# Recognition of a DUF2098 protein by an antibody Fv

A protein surface that mixes charged and nonpolar side chains poses a chemical problem: a binder must cover the nonpolar groups without leaving the charges stripped of water and unpaired. The site considered here, formed largely by strands of a DUF2098 domain-containing protein from unclassified Caudoviricetes, is such a surface.

Target sequence: MRGCSNEPRQRRSEMFKVGDRVRDIYSGDTGTIEELSMIEYKAIGAYVRVEPRGVVFIDSMRLEIVGKEDILSPRTREQLSEFILELETKRNIQLERKVAADKEIASLENLIEKLKNI

Starting Fv: VH: QVQLQESGPGLVKPSETLSLTCTVSGGSMINSLQFWGWIRQPPGKGLEWIGSILYSGYTLYNPSLKSRVTISVDTSKNQFSLKMNSMTAADTAVYYCARLTLIFEDEGRYTNTFIIDYWGQGTLVTVSS VL: QSALTQPPSVSGAPGQRVAISCTGSSANIGAGYYVHWYQQLPRTAPKLLIYGNDKRPSGVPDRFSGSQSGTSASLVITGLQPEDEADYFCQSYDSSISGIVFGTGTKVTVL

Predicted structure:
């Protein structure tokens, strides 16, 4: 079975949370996320309760959010979407800063160790 | 590398609650692809899955036992536990703790497959008056 | 609840071939979930023998092989050895219970 090209897949991450209604785009199954599977800050999939089949693990690349219709006015929905995007941007900036800080700490530790061994 | 060890009483009176603890050594429980599970085996008989828990507390139970089973996890102690209420003679069995690891492929239709890659030694629990 | 059906026992002489069937349903093997196999030596915990229908973990001899077709799976032991005398269990995932399901178990006797 093949699902990848010879280049790394680049996909826009969807923001999944417990309770989301989702569909597996391969099988067409729909269900509710009961648990997320995260490695660091990257979602690799979810444990989804699919009626009547029970809980299945579905790879994040196969998940899409479904049936999430507006319970808010169109204007309020637009404002909420913009605010969510702002929060996601701020989160991503902080994640980049954390990675940079970790790299700098590693560099300093390496230099300290080299100087101790002169 | 990973080792699992059950602990708890080997004798339980009818109608009482079984309480077992599994201690995990040689590895971390902080992994969202690994469930920590309980499996039992009546003497001379087959294996029955009781339930499994992620380090986050997310738990799945065998429906036939769910009404009287509680599984919990304490990652600070590298332990998880089983409580089973209303024990009867039919519950006499060797109880195993285990690690259930999810196996999946990038686009396989069958991504919901768990192997049991580590088992505890097993502890016999006898239910007797 | 649901269990995968295995023969209660099979036997063979040293050096011979034995096969163990594992029969499921549309909720498990028939839905395409992998079959795994465990060997349980007397008075010990089970040990993973075959995973993903046909793959051997490191350290498992190549005389053990697995296969799957339709709603059934099979474990084959060739060149049967005295140390192969054990109980063997198949295992799959069952969507109707949202969990793992075991076979009824097969005792292999070496004559």
């Amino acid at each position: 079975m093949r699902g990848c090209s010879n280049e790394p897949r680049q996909r826009r991450s969807e923001m999944f949370k417990v309770g989301d209604r989702v569909r597996d785009i391969y099988s067409g199954d729909t269900g509710t996320i009961e648990e997320l599977s995260m490695i660091e800050y990257k979602a690799i999939g979810a444990y989804v309760r699919v009626e009547p089949r029970g809980v299945v693990f579905i790879d994040s690349m196969r998940l899409e959010i479904v049936g999430k219709e507006d319970i808010l006015s169109p204007r309020t929905r637009e404002q909420l979407s913009e605010f969510i995007l702002e929060l996601e941007t701020k989160r991503n900036i902080q994640l980049e800063r954390k990675v940079a800080a970790d790299k700098e700490i590693a560099s300093l530790e390496n230099l300290i160790e080299k100087l101790k061994n002169i | 590398q990973v080792q699992l060890q059950e602990s708890g009483p080997g004798l339980v009176k009818p109608s009482e609650t079984l309480s077992l603890t599994c201690t995990v050594s040689g590895g971390s429980m902080i992994n969202s692809l690994q469930f920590w599970g309980w499996i039992r085996q009546p003497p001379g008989k087959g294996l029955e899955w009781i339930g499994s828990i992620l380090y986050s507390g997310y738990t799945l139970y065998n429906p036939s036992l769910k009404s009287r089973v509680t599984i919990s996890v304490d990652t600070s102690k590298n332990q998880f536990s089983l409580k089973m209420n209303s024990m009867t003679a039919a519950d006499t069995a060797v109880y195993y703790c285990a690690r259930l690891t999810l196996i999946f492929e990038d686009e396989g239709r069958y991504t919901n497959t768990f192997i049991i890659d580590y088992w505890g030694q097993g502890t016999l629990v006898t239910v007797s008056s | 609840q649901s269990a995968l059906t295995q023969p209660p026992s099979v036997s063979g002489a040293p050096g011979q071939r034995v096969a163990i069937s594992c029969t499921g349903s549309s909720a498990n093997i028939g839905a395409g979930y992998y079959v795994h196999w465990y060997q349980q030596l007397p008075r010990t915990a089970p040990k993973l023998l075959i995973y993903g229908n046909d793959k051997r973990p490191s350290g498992v001899p190549d005389r053990f092989s697995g296969s799957q077709s339709g709603t059934s799976a099979s474990l084959v032991i060739t060149g049967l050895q005295p140390e192969d005398e054990a109980d063997y269990f198949c295992q799959s995932y069952d969507s109707s219970i949202s969990g793992i399901v075991f076979g009824t178990g097969t005792k292999v006797t070496v004559l």

All structures, and all judgements of how a change affects binding, are computed rather than measured. Each variant is built from and compared with the reference, the best design so far. Antibody residues are marked heavy or light and numbered sequentially along each chain.

## The strand face around target Y47, V55 and F57

Were the binder to take on heavy L33Q and heavy Y58F, the predicted result would be a loss of binding. In the reference, heavy L33 rests against target I44 and F57, while heavy Y58 lies over target E34, E35 and Y47 and hydrogen-bonds to E34. The variant cannot be placed reliably, but a polar amide plausibly suits the leucine's nonpolar neighbours poorly. Any effect of the missing hydroxyl cannot be separated here.

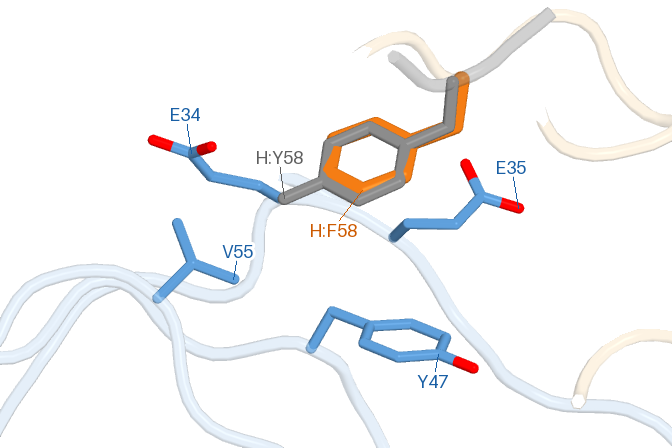
Heavy Y58F beside target E34, E35, Y47 and V55, with the old side chain gray, the new one orange and target residues blue. In every panel, a dashed line is a polar contact in that particular model; a bond that most other predictions lack is treated as absent in the text.

The model suggests that heavy S32L, heavy L54V and light S98I leave affinity far lower than before. Both serines form hydrogen bonds in the reference, heavy S32 to target S37 and the M38 backbone, and light S98 to the target V55 backbone. Hydrocarbon side chains cannot replace these bonds, and valine may fall short of target E35 and Y47, which heavy L54 reaches. No dependable complex emerges to distinguish these explanations.

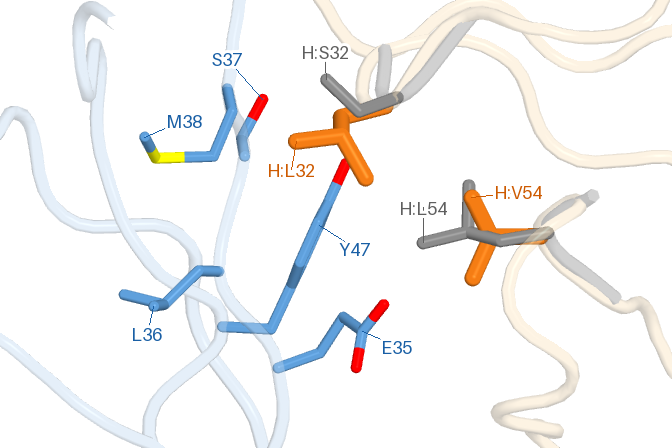
Heavy S32L and L54V near target E35, S37, M38 and Y47, with the variant laid onto the reference pose.

For heavy Y58W with heavy L60I, the computed call is worse binding. Tryptophan puts a larger ring where tyrosine bonds to target E34, and isoleucine moves the branch point of a side chain that meets target V55. Either could spoil the fit, although the new geometry is uncertain.

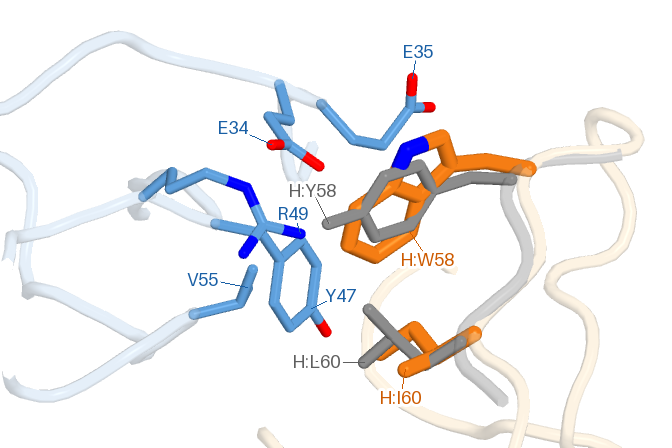
Heavy Y58W and L60I beside target E34, E35, Y47, R49 and V55.

Heavy L33Y and heavy D106F leave the antibody a weaker predicted binder, with no well-defined placement. Heavy D106 has no persistent partner in the reference, whereas heavy L33 touches target I44 and F57. Tyrosine may be too bulky there, but exchanging a charge for a nonpolar ring at heavy 106 could also contribute.

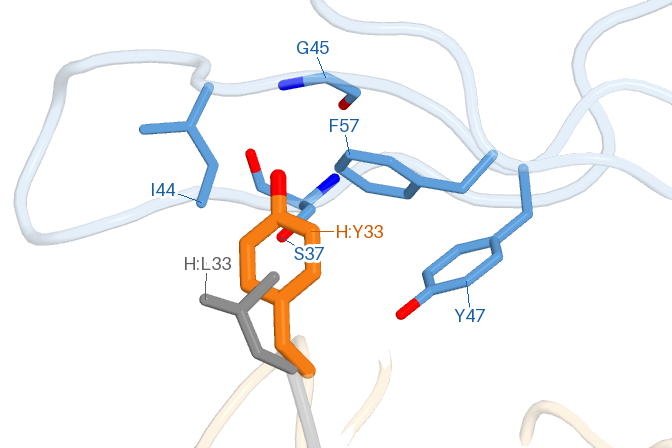
Heavy L33Y near target I44, Y47 and F57, with the variant superimposed on the reference pose.

The combination of heavy D106N, light Y93V and light S98R is expected to weaken binding. Light Y93 and S98 both hydrogen-bond to the target V55 backbone in the reference. Valine has no hydroxyl and arginine may be too long for the serine's place, though the variant's contacts are unresolved. The starting design remains the reference.

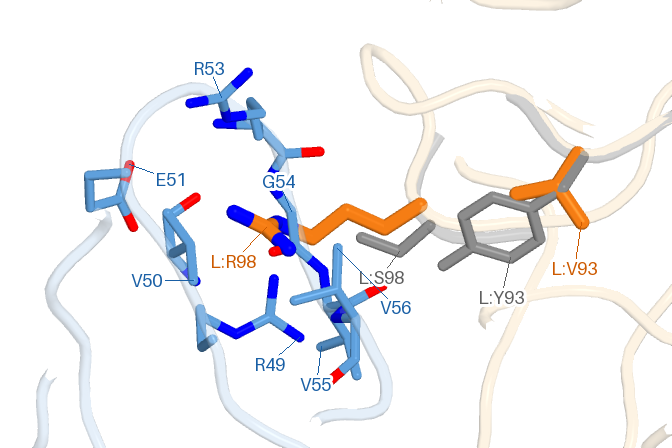
Light S98R and Y93V near target R53, G54 and V55, with the variant laid onto the reference pose.

## The target P52 loop and its neighbouring strands

Were the binder to adopt heavy F104P and light S95Y, the result would be an improvement in predicted binding. Proline gives up the phenylalanine's contact with target F57, while light 95 moves from target R53 to P52, whose ring is a good partner for an aromatic side chain. The antibody shifts, forming salt bridges from heavy E105 to target R53 and from heavy D106 to target R62, and bringing heavy L102 against target Y47. These gains apparently outweigh the packing lost by heavy S32, L33 and L54 with target S37, I44 and E35, respectively. Both changes enter the reference, and neither can be credited alone.

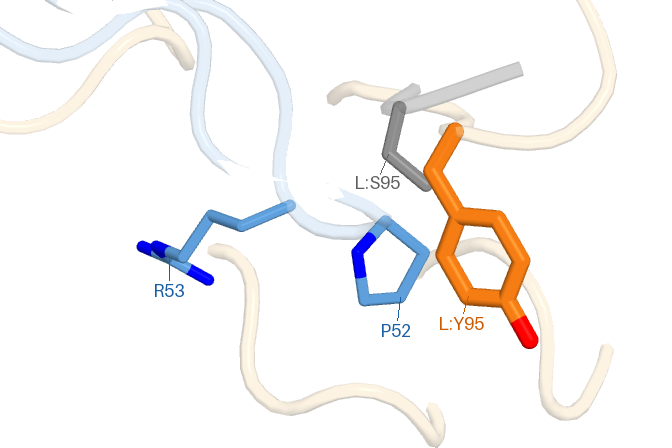
Light S95Y beside target P52 and R53, with the old binder laid onto the new pose.

The model suggests that heavy L33I and light Y95S leave affinity much lower than before, and it finds no trustworthy arrangement for the complex. Restoring serine removes the ring that meets target P52, while isoleucine may disturb the contact with target F57. The loss is consistent with a useful aromatic at light 95 but does not isolate its contribution.

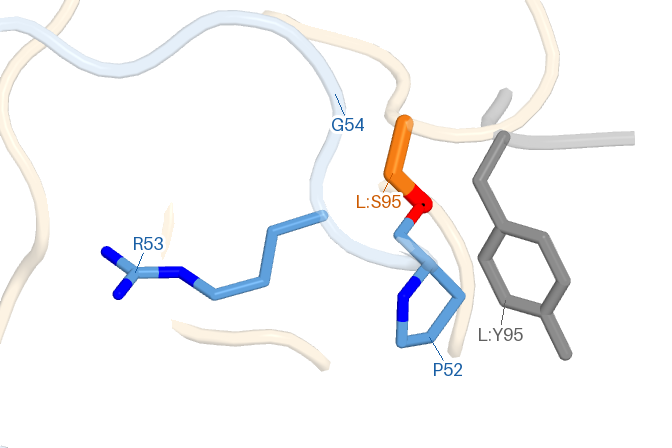
Light Y95S beside target P52, R53 and G54.

For heavy Y58F with heavy I115K, the computed call is better binding. Heavy F58 loses the hydrogen bond to target E34 but still covers E34, E35 and Y47, and now reaches target V55. Heavy 115 makes no lasting contact before or after, so the contacts do not explain any part it plays. Both changes are retained. The hydroxyl appears dispensable here, which points to heavy L33Q as the likelier liability in the first variant, although the background differs.

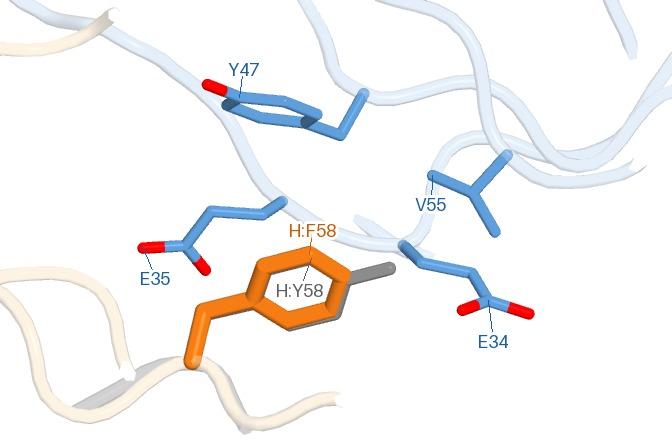
Heavy Y58F beside target E34, E35, Y47 and V55.

Heavy R109K and light Y95A leave the antibody a far weaker binder in the model. Heavy R109 forms salt bridges with target D24 and D29, hydrogen-bonds to S27 and lies against I58, despite the nearby positive charges of target R53 and R62. Lysine holds none of these contacts, suggesting that the broad guanidinium group matters beyond its charge. Light A95 only grazes target R53 and G54, leaving P52 behind. The antibody also shifts, rearranging its packing and breaking the bridge between heavy D106 and target R62.

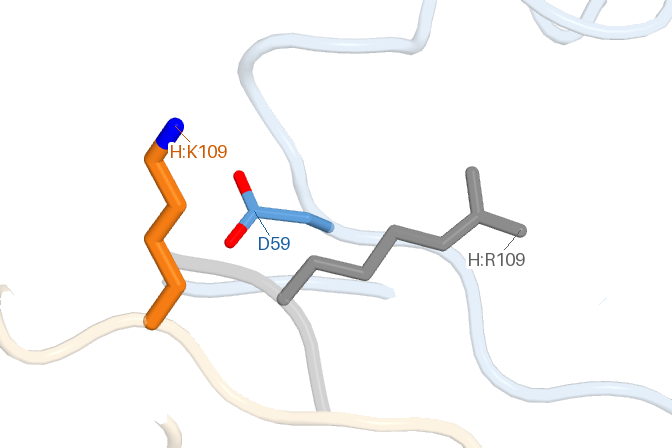
Heavy R109K near target D59, with the old binder laid onto the new pose.

Heavy F35W together with light Y93F is expected to weaken binding greatly. Tryptophan keeps the contact with target Y47 and adds a hydrogen bond to it, while light 93, already peripheral, loses only a glancing contact with target G54. Further contacts appear elsewhere, so the modelled interface does not account for the loss.

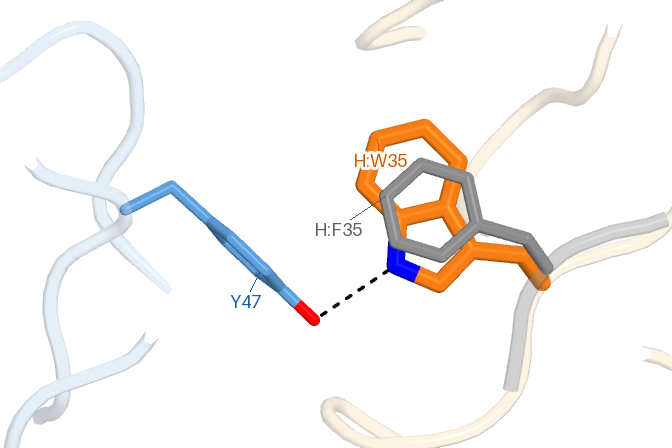
Heavy F35W beside target Y47.

## The heavy CDR3 loop and the surrounding rim

Were the binder to carry heavy P104E, heavy E107P and light Y95D, the predicted result would be a loss of binding. Heavy 104 still lacks a steady partner, heavy 107 keeps its backbone hydrogen bond to target R62, and light D95 still meets target P52. The contacts thus explain little. Aspartate may be a poorer partner for proline than an aromatic ring is, or relocating the proline in heavy CDR3 may strain that loop.

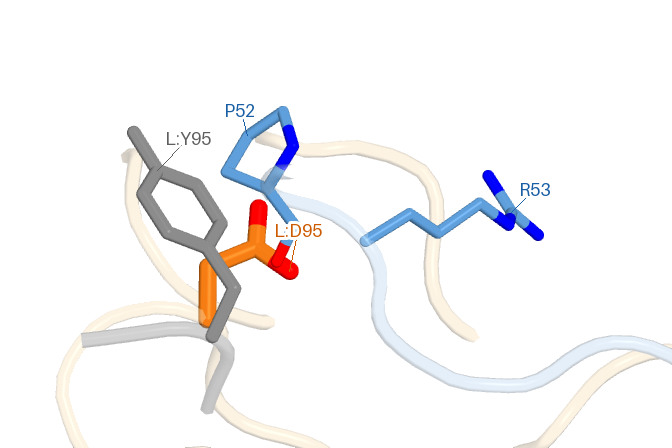
Light Y95D beside target P52 and R53.

The model suggests that heavy G108I, R109S and Y110F leave affinity far lower than before, without a credible bound structure. In the reference, heavy G108 and Y110 pair backbone to backbone with target D59 and F57, flanking the arginine. Serine is presumably too short to reach target D24 and D29, and isoleucine may resist the conformation that glycine allows.

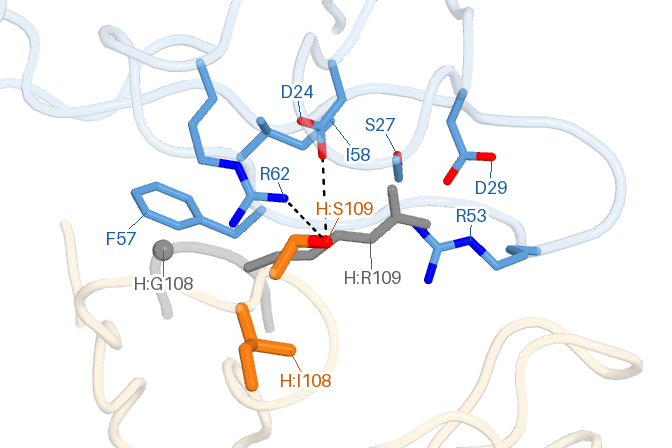
Heavy R109S and G108I among target D24, S27, D29, F57, I58 and R62.

For heavy N112Y with light Y33S, the computed call is far worse binding. Both original residues hydrogen-bond to the target R53 backbone, with heavy N112 also touching target V55 and light Y33 lying along R53. Enlarging one and shrinking the other could cause both crowding and a gap, but the variant's position is too uncertain to confirm this.

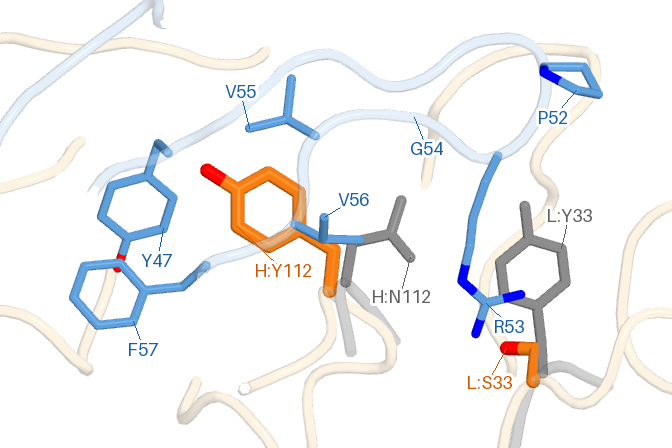
Heavy N112Y and light Y33S near target P52, R53, V55 and F57, with the variant laid onto the reference pose.

Heavy S56R, D106W and Y110F leave the antibody a much weaker predicted binder. Heavy R56 turns a hydrogen bond with target E35 into a salt bridge, and heavy F110 preserves both backbone pairing and packing with target F57. Heavy W106, however, merely brushes target R62, where aspartate forms a salt bridge. That lost pairing is the most visible cost, although the other changes may share responsibility.

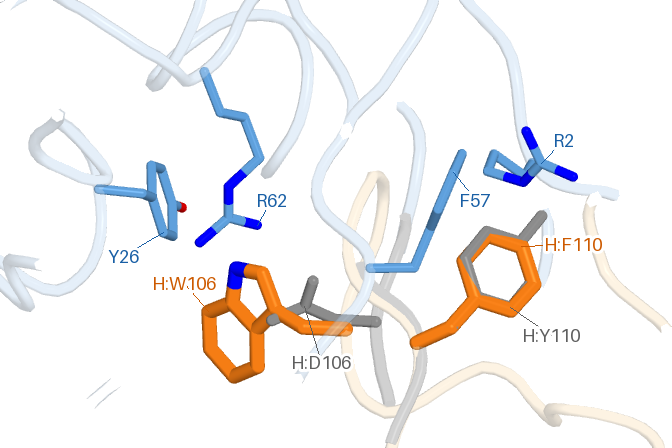
Heavy Y110F and D106W near target R2, Y26, F57 and R62, with the old binder laid onto the new pose.

The combination of heavy T111S, heavy F114Y and light Y95W is expected to improve binding. Heavy 111 loses a marginal contact with target R53, heavy Y114 newly skims target Y47 and V55, and light W95 offers target P52 a larger ring. Elsewhere, heavy L102 meets target F57, heavy R109 settles against target R62, and the light A31 backbone bonds to target R53. A generally closer fit may explain the gain, and all three changes are carried forward.

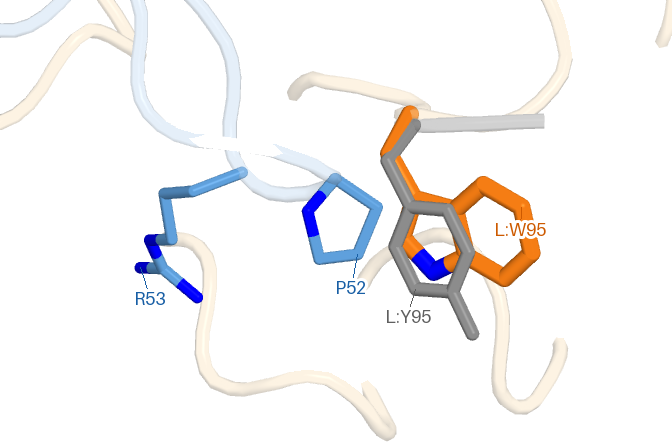
Light Y95W beside target P52 and R53.

## The interface as a whole

This last variant is the best overall, with predicted binding far better than at the start, although confidence in its modelled interface is moderate. Relative to the starting Fv, it carries heavy Y58F, F104P, T111S, F114Y and I115K, and light S95W.

Final Fv: VH: QVQLQESGPGLVKPSETLSLTCTVSGGSMINSLQFWGWIRQPPGKGLEWIGSILYSGFTLYNPSLKSRVTISVDTSKNQFSLKMNSMTAADTAVYYCARLTLIPEDEGRYSNTYKIDYWGQGTLVTVSS VL: QSALTQPPSVSGAPGQRVAISCTGSSANIGAGYYVHWYQQLPRTAPKLLIYGNDKRPSGVPDRFSGSQSGTSASLVITGLQPEDEADYFCQSYDWSISGIVFGTGTKVTVL

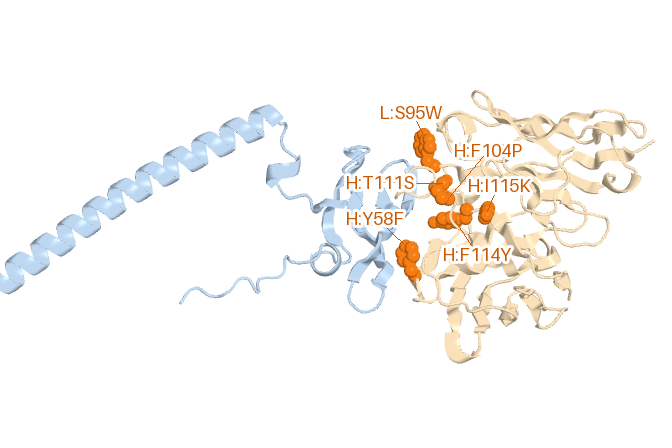
The final complex, with the target pale blue, the binder pale orange and side chains that differ from the start as orange spheres.

Because every variant combines changes, preferences at single positions remain inferences. Over target Y47, V55 and F57, the predictions favor a nonpolar cover of leucines at heavy 33, 54, 60 and 102 and phenylalanines at heavy 35 and 58, bordered by small hydrogen-bonding serines at heavy 32 and 56. In heavy CDR3, with proline at 104, they favor arginine at 109 for target D24 and D29, aspartate at 106 for target R62, and backbone pairing through heavy G108 and Y110. Target P52 appears best served by a large aromatic at light 95, and the target R53 backbone by heavy N112 and light Y33.

The predictions disfavor combinations that shrink light 95, replace heavy L33 or R109, remove the charge at heavy 106, or put bulky groups in place of the small polar contacts. Nor do they reward aromatic size everywhere: tryptophan accompanies a gain at light 95, but losses at heavy 35, 58 and 106.